Designing a minibinder for a molybdopterin synthase sulfur carrier subunit

The surface covered by this 76-residue binder was a stretch of β-sheet and its neighbouring loops, part greasy and part acidic, on the molybdopterin synthase sulfur carrier subunit from Agaricomycetes.

Target sequence: MTTPISSTPSASPPPPTITVLYFAGASTATGLTTEAVALPSTPLPLAELGALLAARHPHTNFSAVLAQSGWAVDEEMVDDPRAVVLKGGEEVAVICPVSGG

Starting binder: GPALKAALFEIANNRDYLILYDKNGKPLLTRIRKDGSITPKDATLRKLSNTEFIAEYDGETFLLRVKGKSVAVTPQ

Modelled complex:
């Protein structure tokens, strides 16, 4: 509750971020189970997030994994990523098909 | 066939998840809570042990037995 000393430098708020969760083949391809990702703009359509994530993981097969994967936002499965926007603070899961590994 | 055909166990962001796959291969992300309570709309999970869970989905009941990231799915 108390903040007796201000140690915060003068700064604008950081850009909104999301937490990406990588499951199964997505974690194998990226080498990560989770990643904090700054949104370049808000609102950001979920359908556009895949390209951002692929660009963060070049020289891997992650773009191929994304092509097969479904998405969940805040523990809710997404049927159509074009219909969902991100504002910051969400948890976004990349979920491979069971046989796609 | 059974309403669930497969499952995976995953850990991310210090949380435990079961990913359930329905008979059509569509994923359903669930979070394992301490009390085994629900995360997606159409399924429930109940913890029996550190490695065994009961899932109820689409009116059907399944024993889930976790070994590493693999989960054996047995209709009950």
């Amino acid at each position: 509750m108390t903040t007796p000393i201000s140690s915060t430098p003068s700064a604008s708020p950081p850009p909104p971020t999301i937490t990406v969760l990588y499951f199964a083949g997505a974690s194998t391809a990226t080498g990560l189970t989770t990643e904090a990702v700054a949104l370049p703009s808000t609102p950001l359509p979920l359908a556009e997030l895949g390209a951002l994530l692929a660009a963060r993981h070049p020289h891997t097969n992650f773009s191929a994994v994304l092509a097969q994967s479904g998405w969940a936002v805040d523990e809710e499965m997404v049927d159509d990523p074009r219909a969902v926007v991100l504002k910051g603070g969400e948890e976004v899961a990349v979920i491979c098909p069971v046989s796609g590994g | 066939g059974p309403a669930l055909k497969a499952a995976l166990f995953e850990i991310a962001n210090n949380r435990d998840y079961l990913i359930l796959y329905d008979k059509n291969g569509k994923p359903l992300l669930t979070r394992i809570r301490k009390d085994g309570s629900i995360t997606p709309k159409d399924a429930t999970l109940r913890k029996l042990s550190n490695t065994e869970f009961i899932a109820e989905y689409d009116g059907e009941t399944f024993l889930l037995r976790v070994k590493g990231k693999s989960v054996a799915v047995t209709p009950q």

The target's Leu21, Phe23, Met77, Ile95, Pro97 and Val98 supplied the hydrophobic part, and Glu75 and Glu91 the charge. The binder faced them mainly with its first three strands. All structures and binding outcomes here were predicted by computer, not measured. Each mutant was built on the current lead, the best design up to then, and compared with it.

Mutant 1. Grafting E10F+I19Y onto the starting design greatly loosened its predicted grip. Binder Glu10 had rested against target Phe23 and hydrogen-bonded to the Ala24 backbone, while binder Ile19 touched Phe23 and Ile95. Phenylalanine cannot make that side-chain bond and tyrosine may have crowded the patch, but the mutant gave no reliable complex to inspect.

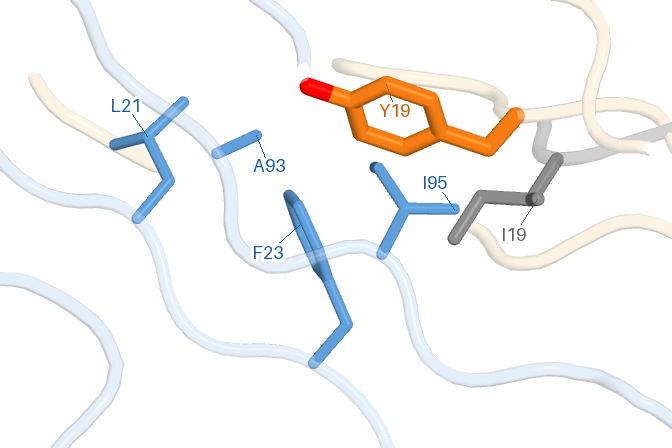
I19Y near target Leu21, Phe23 and Ile95, with the old side chain gray, the new one orange and target residues blue. Dashes in these pictures mark polar contacts in a single prediction; a bond that most other predictions lack is treated as absent in the text.

Mutant 2. For predicted binding, A12S+I19F was highly detrimental, leaving no trustworthy binding mode. Binder Ala12 had nestled against target Leu21 and Phe23. Serine brought a hydroxyl to that greasy spot, and position 19 again received a bulky ring. Either could have been responsible.

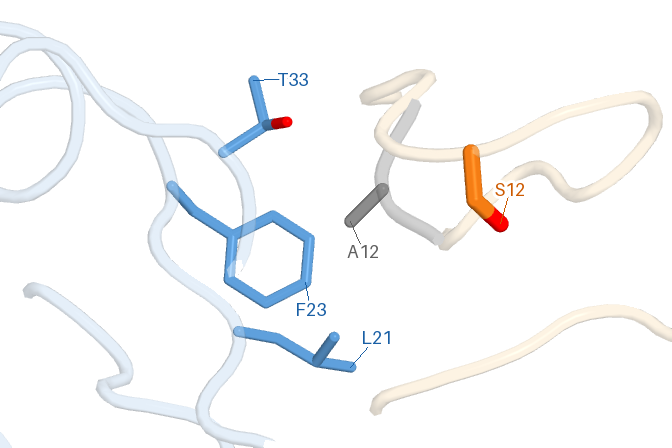
A12S beside target Leu21, Phe23 and Thr33.

Mutant 3. Carrying R15K, the binder formed a far weaker modelled interaction and could not be placed with confidence. Its Arg15, on strand 2, had formed salt bridges with target Glu75 and Glu91. Lysine keeps the charge but offers fewer hydrogen-bond donors, which may have mattered in this particular background.

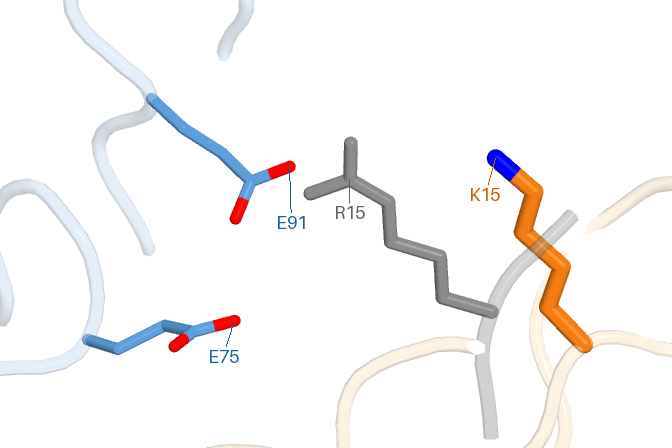
R15K with target Glu75 and Glu91.

Mutant 4. Put simply, R15K+N50D was predicted to make the binder stick far less tightly. Binder Asn50 sat in a loop without lasting target contact, and an aspartate there did not restore the dependable complex lost with R15K alone.

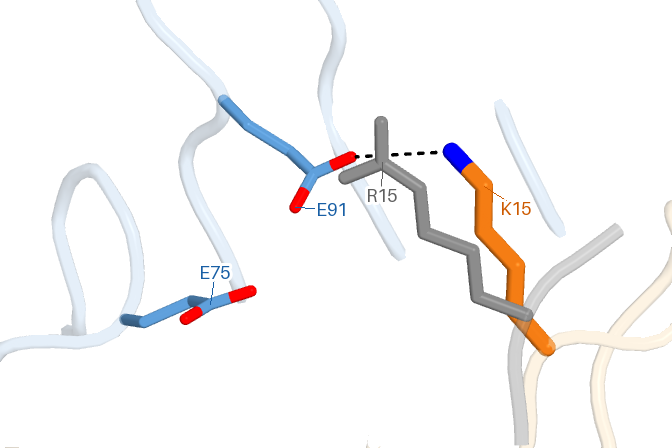
R15K near target Glu75 and Glu91.

Mutant 5. With N13T+K26R included, the binder was expected to underperform the current lead badly, and its placement became uncertain. Its loop residue Asn13 had hydrogen-bonded to target Glu91, whereas its Lys26 only grazed Asp79. The shorter, branched threonine may have missed Glu91, though the substitutions were not separated.

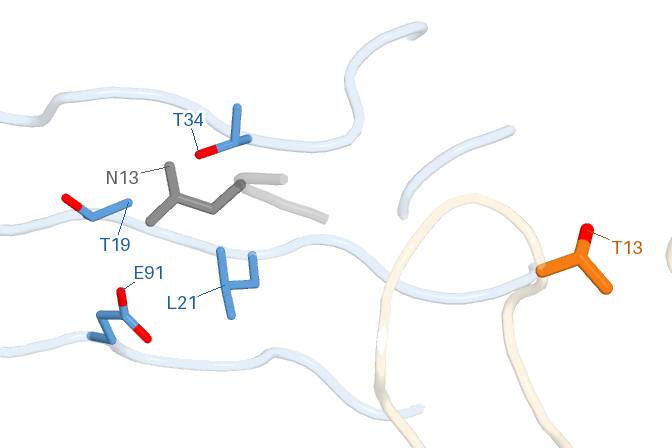
N13T overlaid on the earlier pose, near target Leu21, Thr34 and Glu91.

Mutant 6. Introducing N13A sharply weakened the predicted grip, with no convincing complex. Alanine removed the amide that had bonded to target Glu91. As a lone substitution, it suggested that this polar link helped seat the binder.

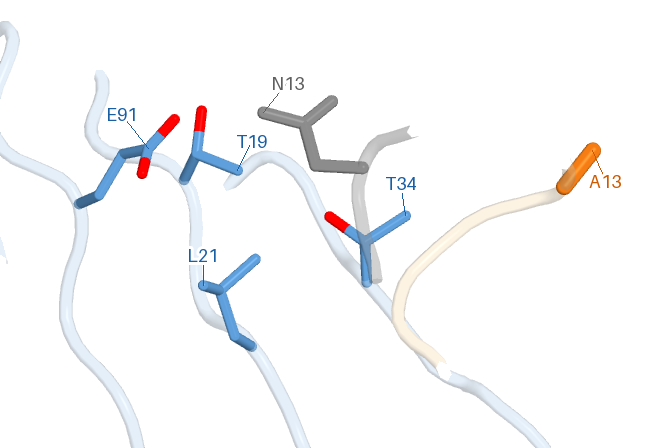
N13A overlaid on the earlier pose, near target Thr19, Thr34 and Glu91.

Mutant 7. As far as computed binding went, R15S+T39L was very harmful, and no clear arrangement emerged. A short, neutral serine could not replace the binder's salt bridges to target Glu75 and Glu91. Leucine also removed the hydroxyl of binder Thr39, which had just brushed Glu75.

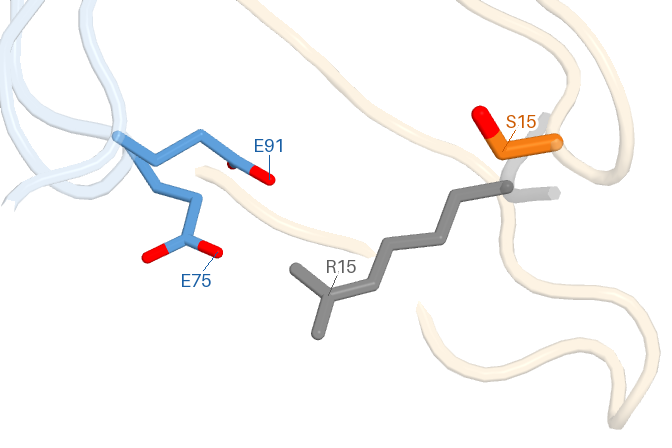
R15S facing target Glu75 and Glu91.

Mutant 8. The Y17F+I19E binder made a much weaker predicted interaction, without a reliable fit. Its Tyr17 had lain against target Leu21 and Phe23, and phenylalanine kept the ring while dropping the hydroxyl. Glutamate at 19 looked the likelier problem, since it put a charge where isoleucine had met Phe23 and Ile95.

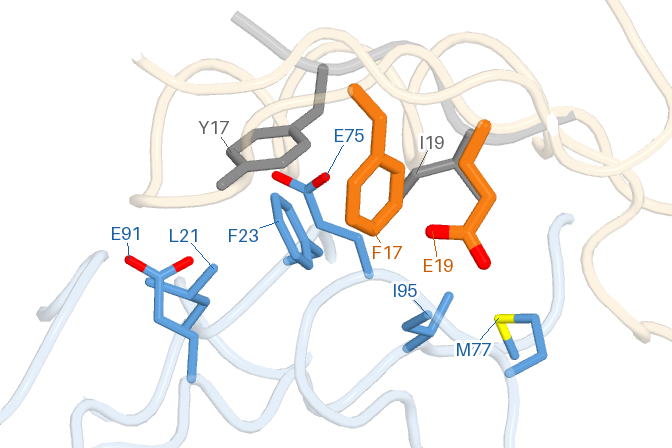
Y17F+I19E overlaid on the earlier pose, near target Leu21, Phe23, Glu91 and Ile95.

Mutant 9. In short, I11S+R15K left the binder sticking far less well in the prediction, with no settled position. Binder Ile11 had only skimmed target Thr33, and R15K alone had already produced a similar loss, so little could be learned about the serine.

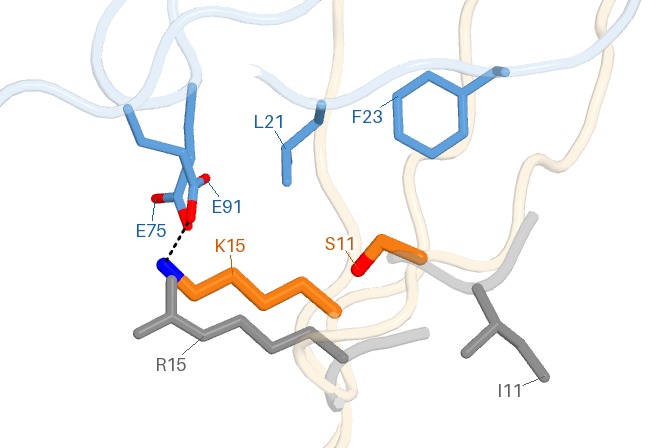
I11S+R15K near target Leu21, Phe23, Glu75 and Glu91.

Mutant 10. With A12G+R15P, the binder was predicted to fall far behind the current lead, and no credible complex formed. Glycine removed the methyl group touching target Leu21 and Phe23, and proline removed the charge facing Glu75 and Glu91. Both residues also tend to destabilize strands.

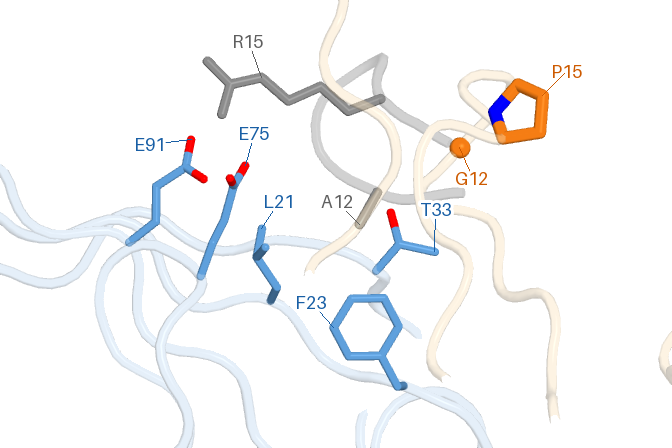
A12G+R15P overlaid on the earlier pose, near target Leu21, Phe23, Glu75 and Glu91.

Mutant 11. Adding K41F improved the predicted grip, making this the current lead. Neither lysine nor phenylalanine at this binder loop position held a steady target contact, although nearby binder Thr39 now leaned on target Glu75. The benefit was presumably indirect, perhaps through the shape of the loop.

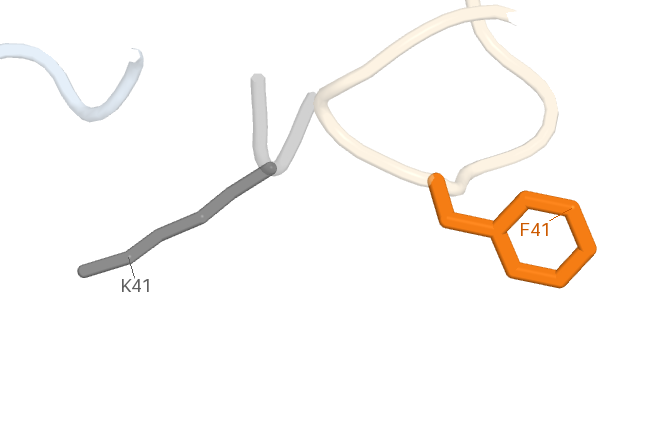
K41F, with the previous binder overlaid on the new pose and no target residue close enough to draw.

Mutant 12. For modelled binding, Y21W was severely detrimental and left the complex unresolved. Binder Tyr21, on strand 2, had hydrogen-bonded to the backbone of target Cys96 while resting on Pro97 and Val98. Tryptophan's larger ring and differently placed donor may have suited that loop less well.

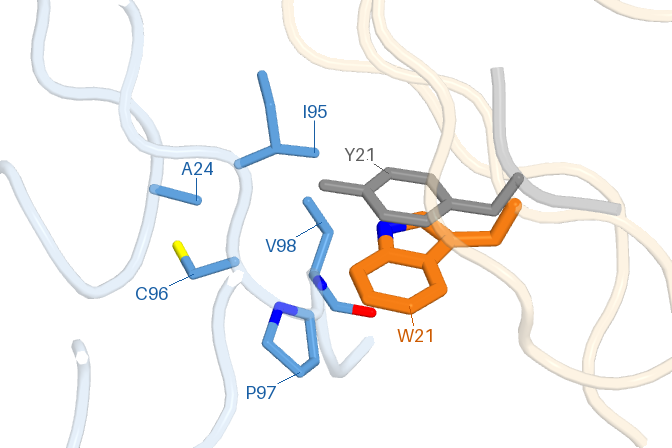
Y21W beside target Cys96, Pro97 and Val98.

Mutant 13. Carrying R15K+Y57L, the binder formed a stronger predicted interaction and became the current lead. Its Arg15 had by then been paired only with target Glu91, and Lys15 kept that salt bridge. Binder position 57, on strand 6, made no lasting target contact either way, and Thr39 lost its hold on Glu75. These contacts did not explain the gain, but lysine was evidently acceptable alongside Phe41 and Leu57.

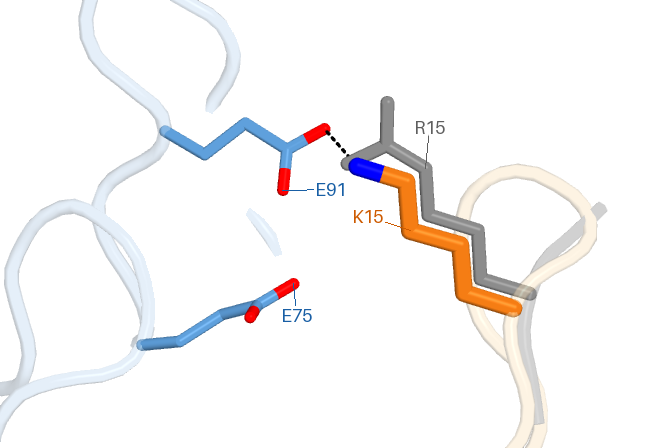
R15K alongside target Glu75 and Glu91.

Mutant 14. Put simply, L8R+I11Q was expected to make the binder stick more tightly, and it became the current lead. Both sat on strand 1, at the interface rim: Arg8 grazed target Ala24 as leucine had, and Gln11 brushed Phe23 as well as Thr33. Binder Tyr17 gained a hydrogen bond to target Glu91, while binder Leu29 lost contact with Phe23. The new bond may have helped, but neither substitution could be credited alone.

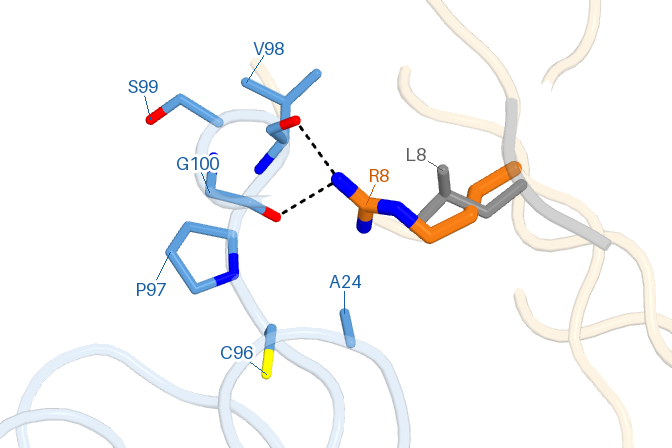
L8R near target Ala24, Pro97 and Val98.

Mutant 15. With Y21W+I38V included, the binder was predicted to underperform the current lead. This time Trp21 kept the backbone bond to target Cys96 and the contacts with Pro97 and Val98, and binder Leu29 regained Phe23. Binder position 38 had no steady target contact before or after, so the contacts offered no clear cause.

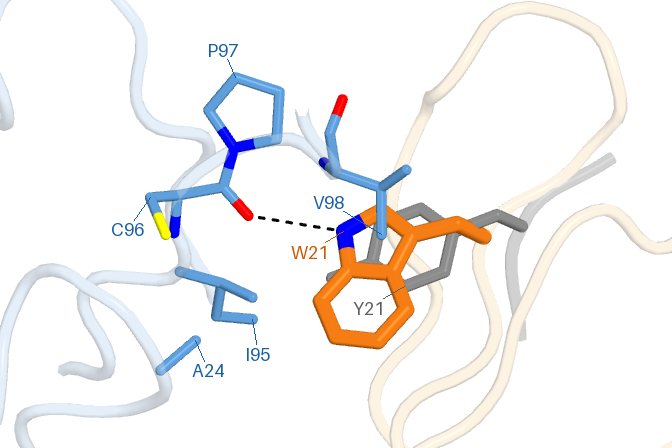
Y21W among target Ile95, Cys96, Pro97 and Val98.

Mutant 16. Grafting D42E+S70D onto the current lead loosened its computed grip. Neither binder position, one in a loop and one on strand 8, engaged the target steadily in either design. Extra negative charge might have been unwelcome opposite an acidic site, but no contact change supported that.

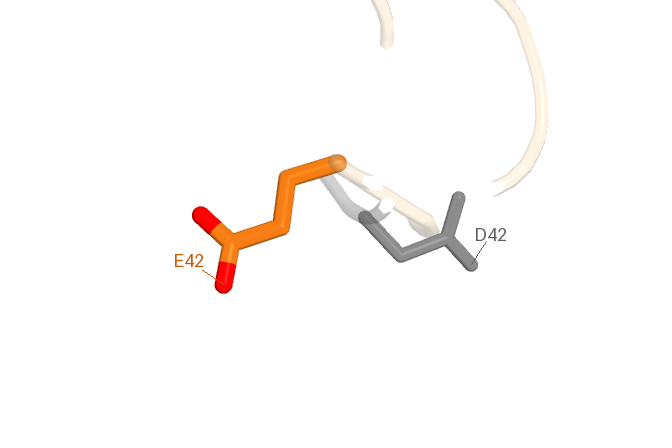
D42E, with no target residue near enough to draw.

Mutant 17. As far as predicted binding went, Y21W+S70D was detrimental. Binder Trp21 kept tyrosine's contacts and added target Ile95, while Asp70 stayed clear of the interface. Binder Leu29 regained Phe23, but Tyr17 lost its bond to target Glu91, so the added hydrophobic contact may have come at the expense of a polar one.

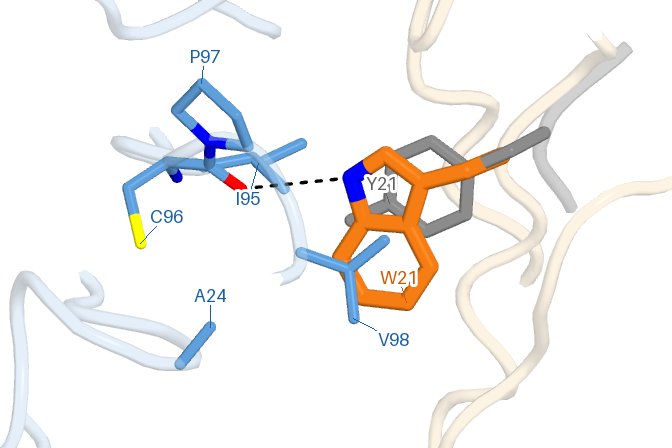
Y21W against target Ile95, Cys96, Pro97 and Val98.

Mutant 18. The N13H+P27W binder had a far weaker predicted interaction and no dependable placement. Its Asn13 had touched target Thr34 and bonded to Glu91, and its Pro27, on strand 3, had sat against Met77 and Ile95. Either larger ring could have disturbed a close fit.

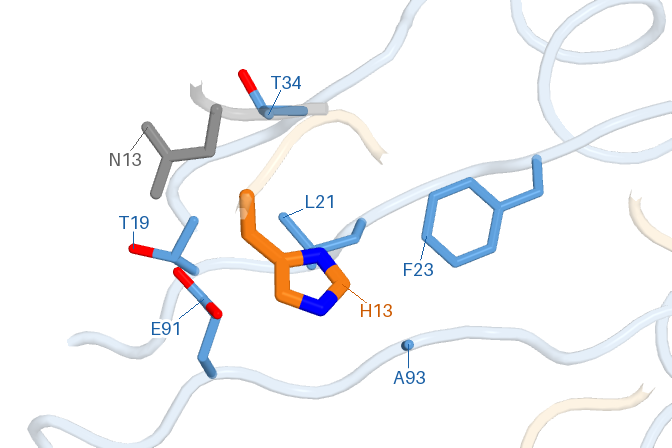
N13H overlaid on the earlier pose, near target Leu21, Thr34 and Glu91.

The best design overall was mutant 14, carrying L8R+I11Q+R15K+K41F+Y57L. It was predicted to bind far better than the start, with a confidently modelled interface in which binder Lys15 paired with both target Glu75 and Glu91.

Final binder: GPALKAARFEQANNKDYLILYDKNGKPLLTRIRKDGSITPFDATLRKLSNTEFIAELDGETFLLRVKGKSVAVTPQ

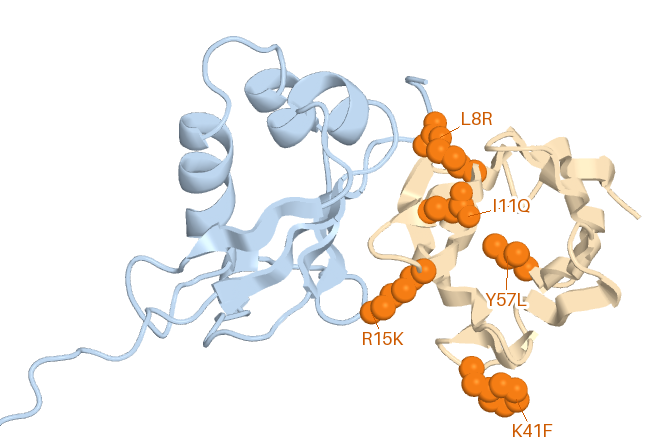
The final complex, with the target pale blue, the binder pale orange and side chains that differ from the start as orange spheres.

For this target, the predictions favored a closely fitted hydrophobic centre. Binder Ala12, Tyr17 and Ile19 covered target Phe23, with the first two also touching Leu21, while binder Pro27 and Leu29 met Ile95, and Pro27 reached Met77. At the edges, binder Glu10 and Tyr21 hydrogen-bonded to the backbones of target Ala24 and Cys96, with the Tyr21 ring on Pro97 and Val98.

The acidic side favored hydrogen-bond donors and positive charge: binder Asn13 and Tyr17 for target Glu91, Arg31 and Arg33 for Glu75, and a basic residue at 15 for both, with lysine tolerated only in the later background. The predictions argued against replacing Asn13, removing the charge at 15 or putting tryptophan at 21. Rings or an acid at 19 and aspartate at 70 also fared poorly, though only ever in combination. Apart from R15K, the retained substitutions lay at the rim or away from the target, leaving the central side chains in place.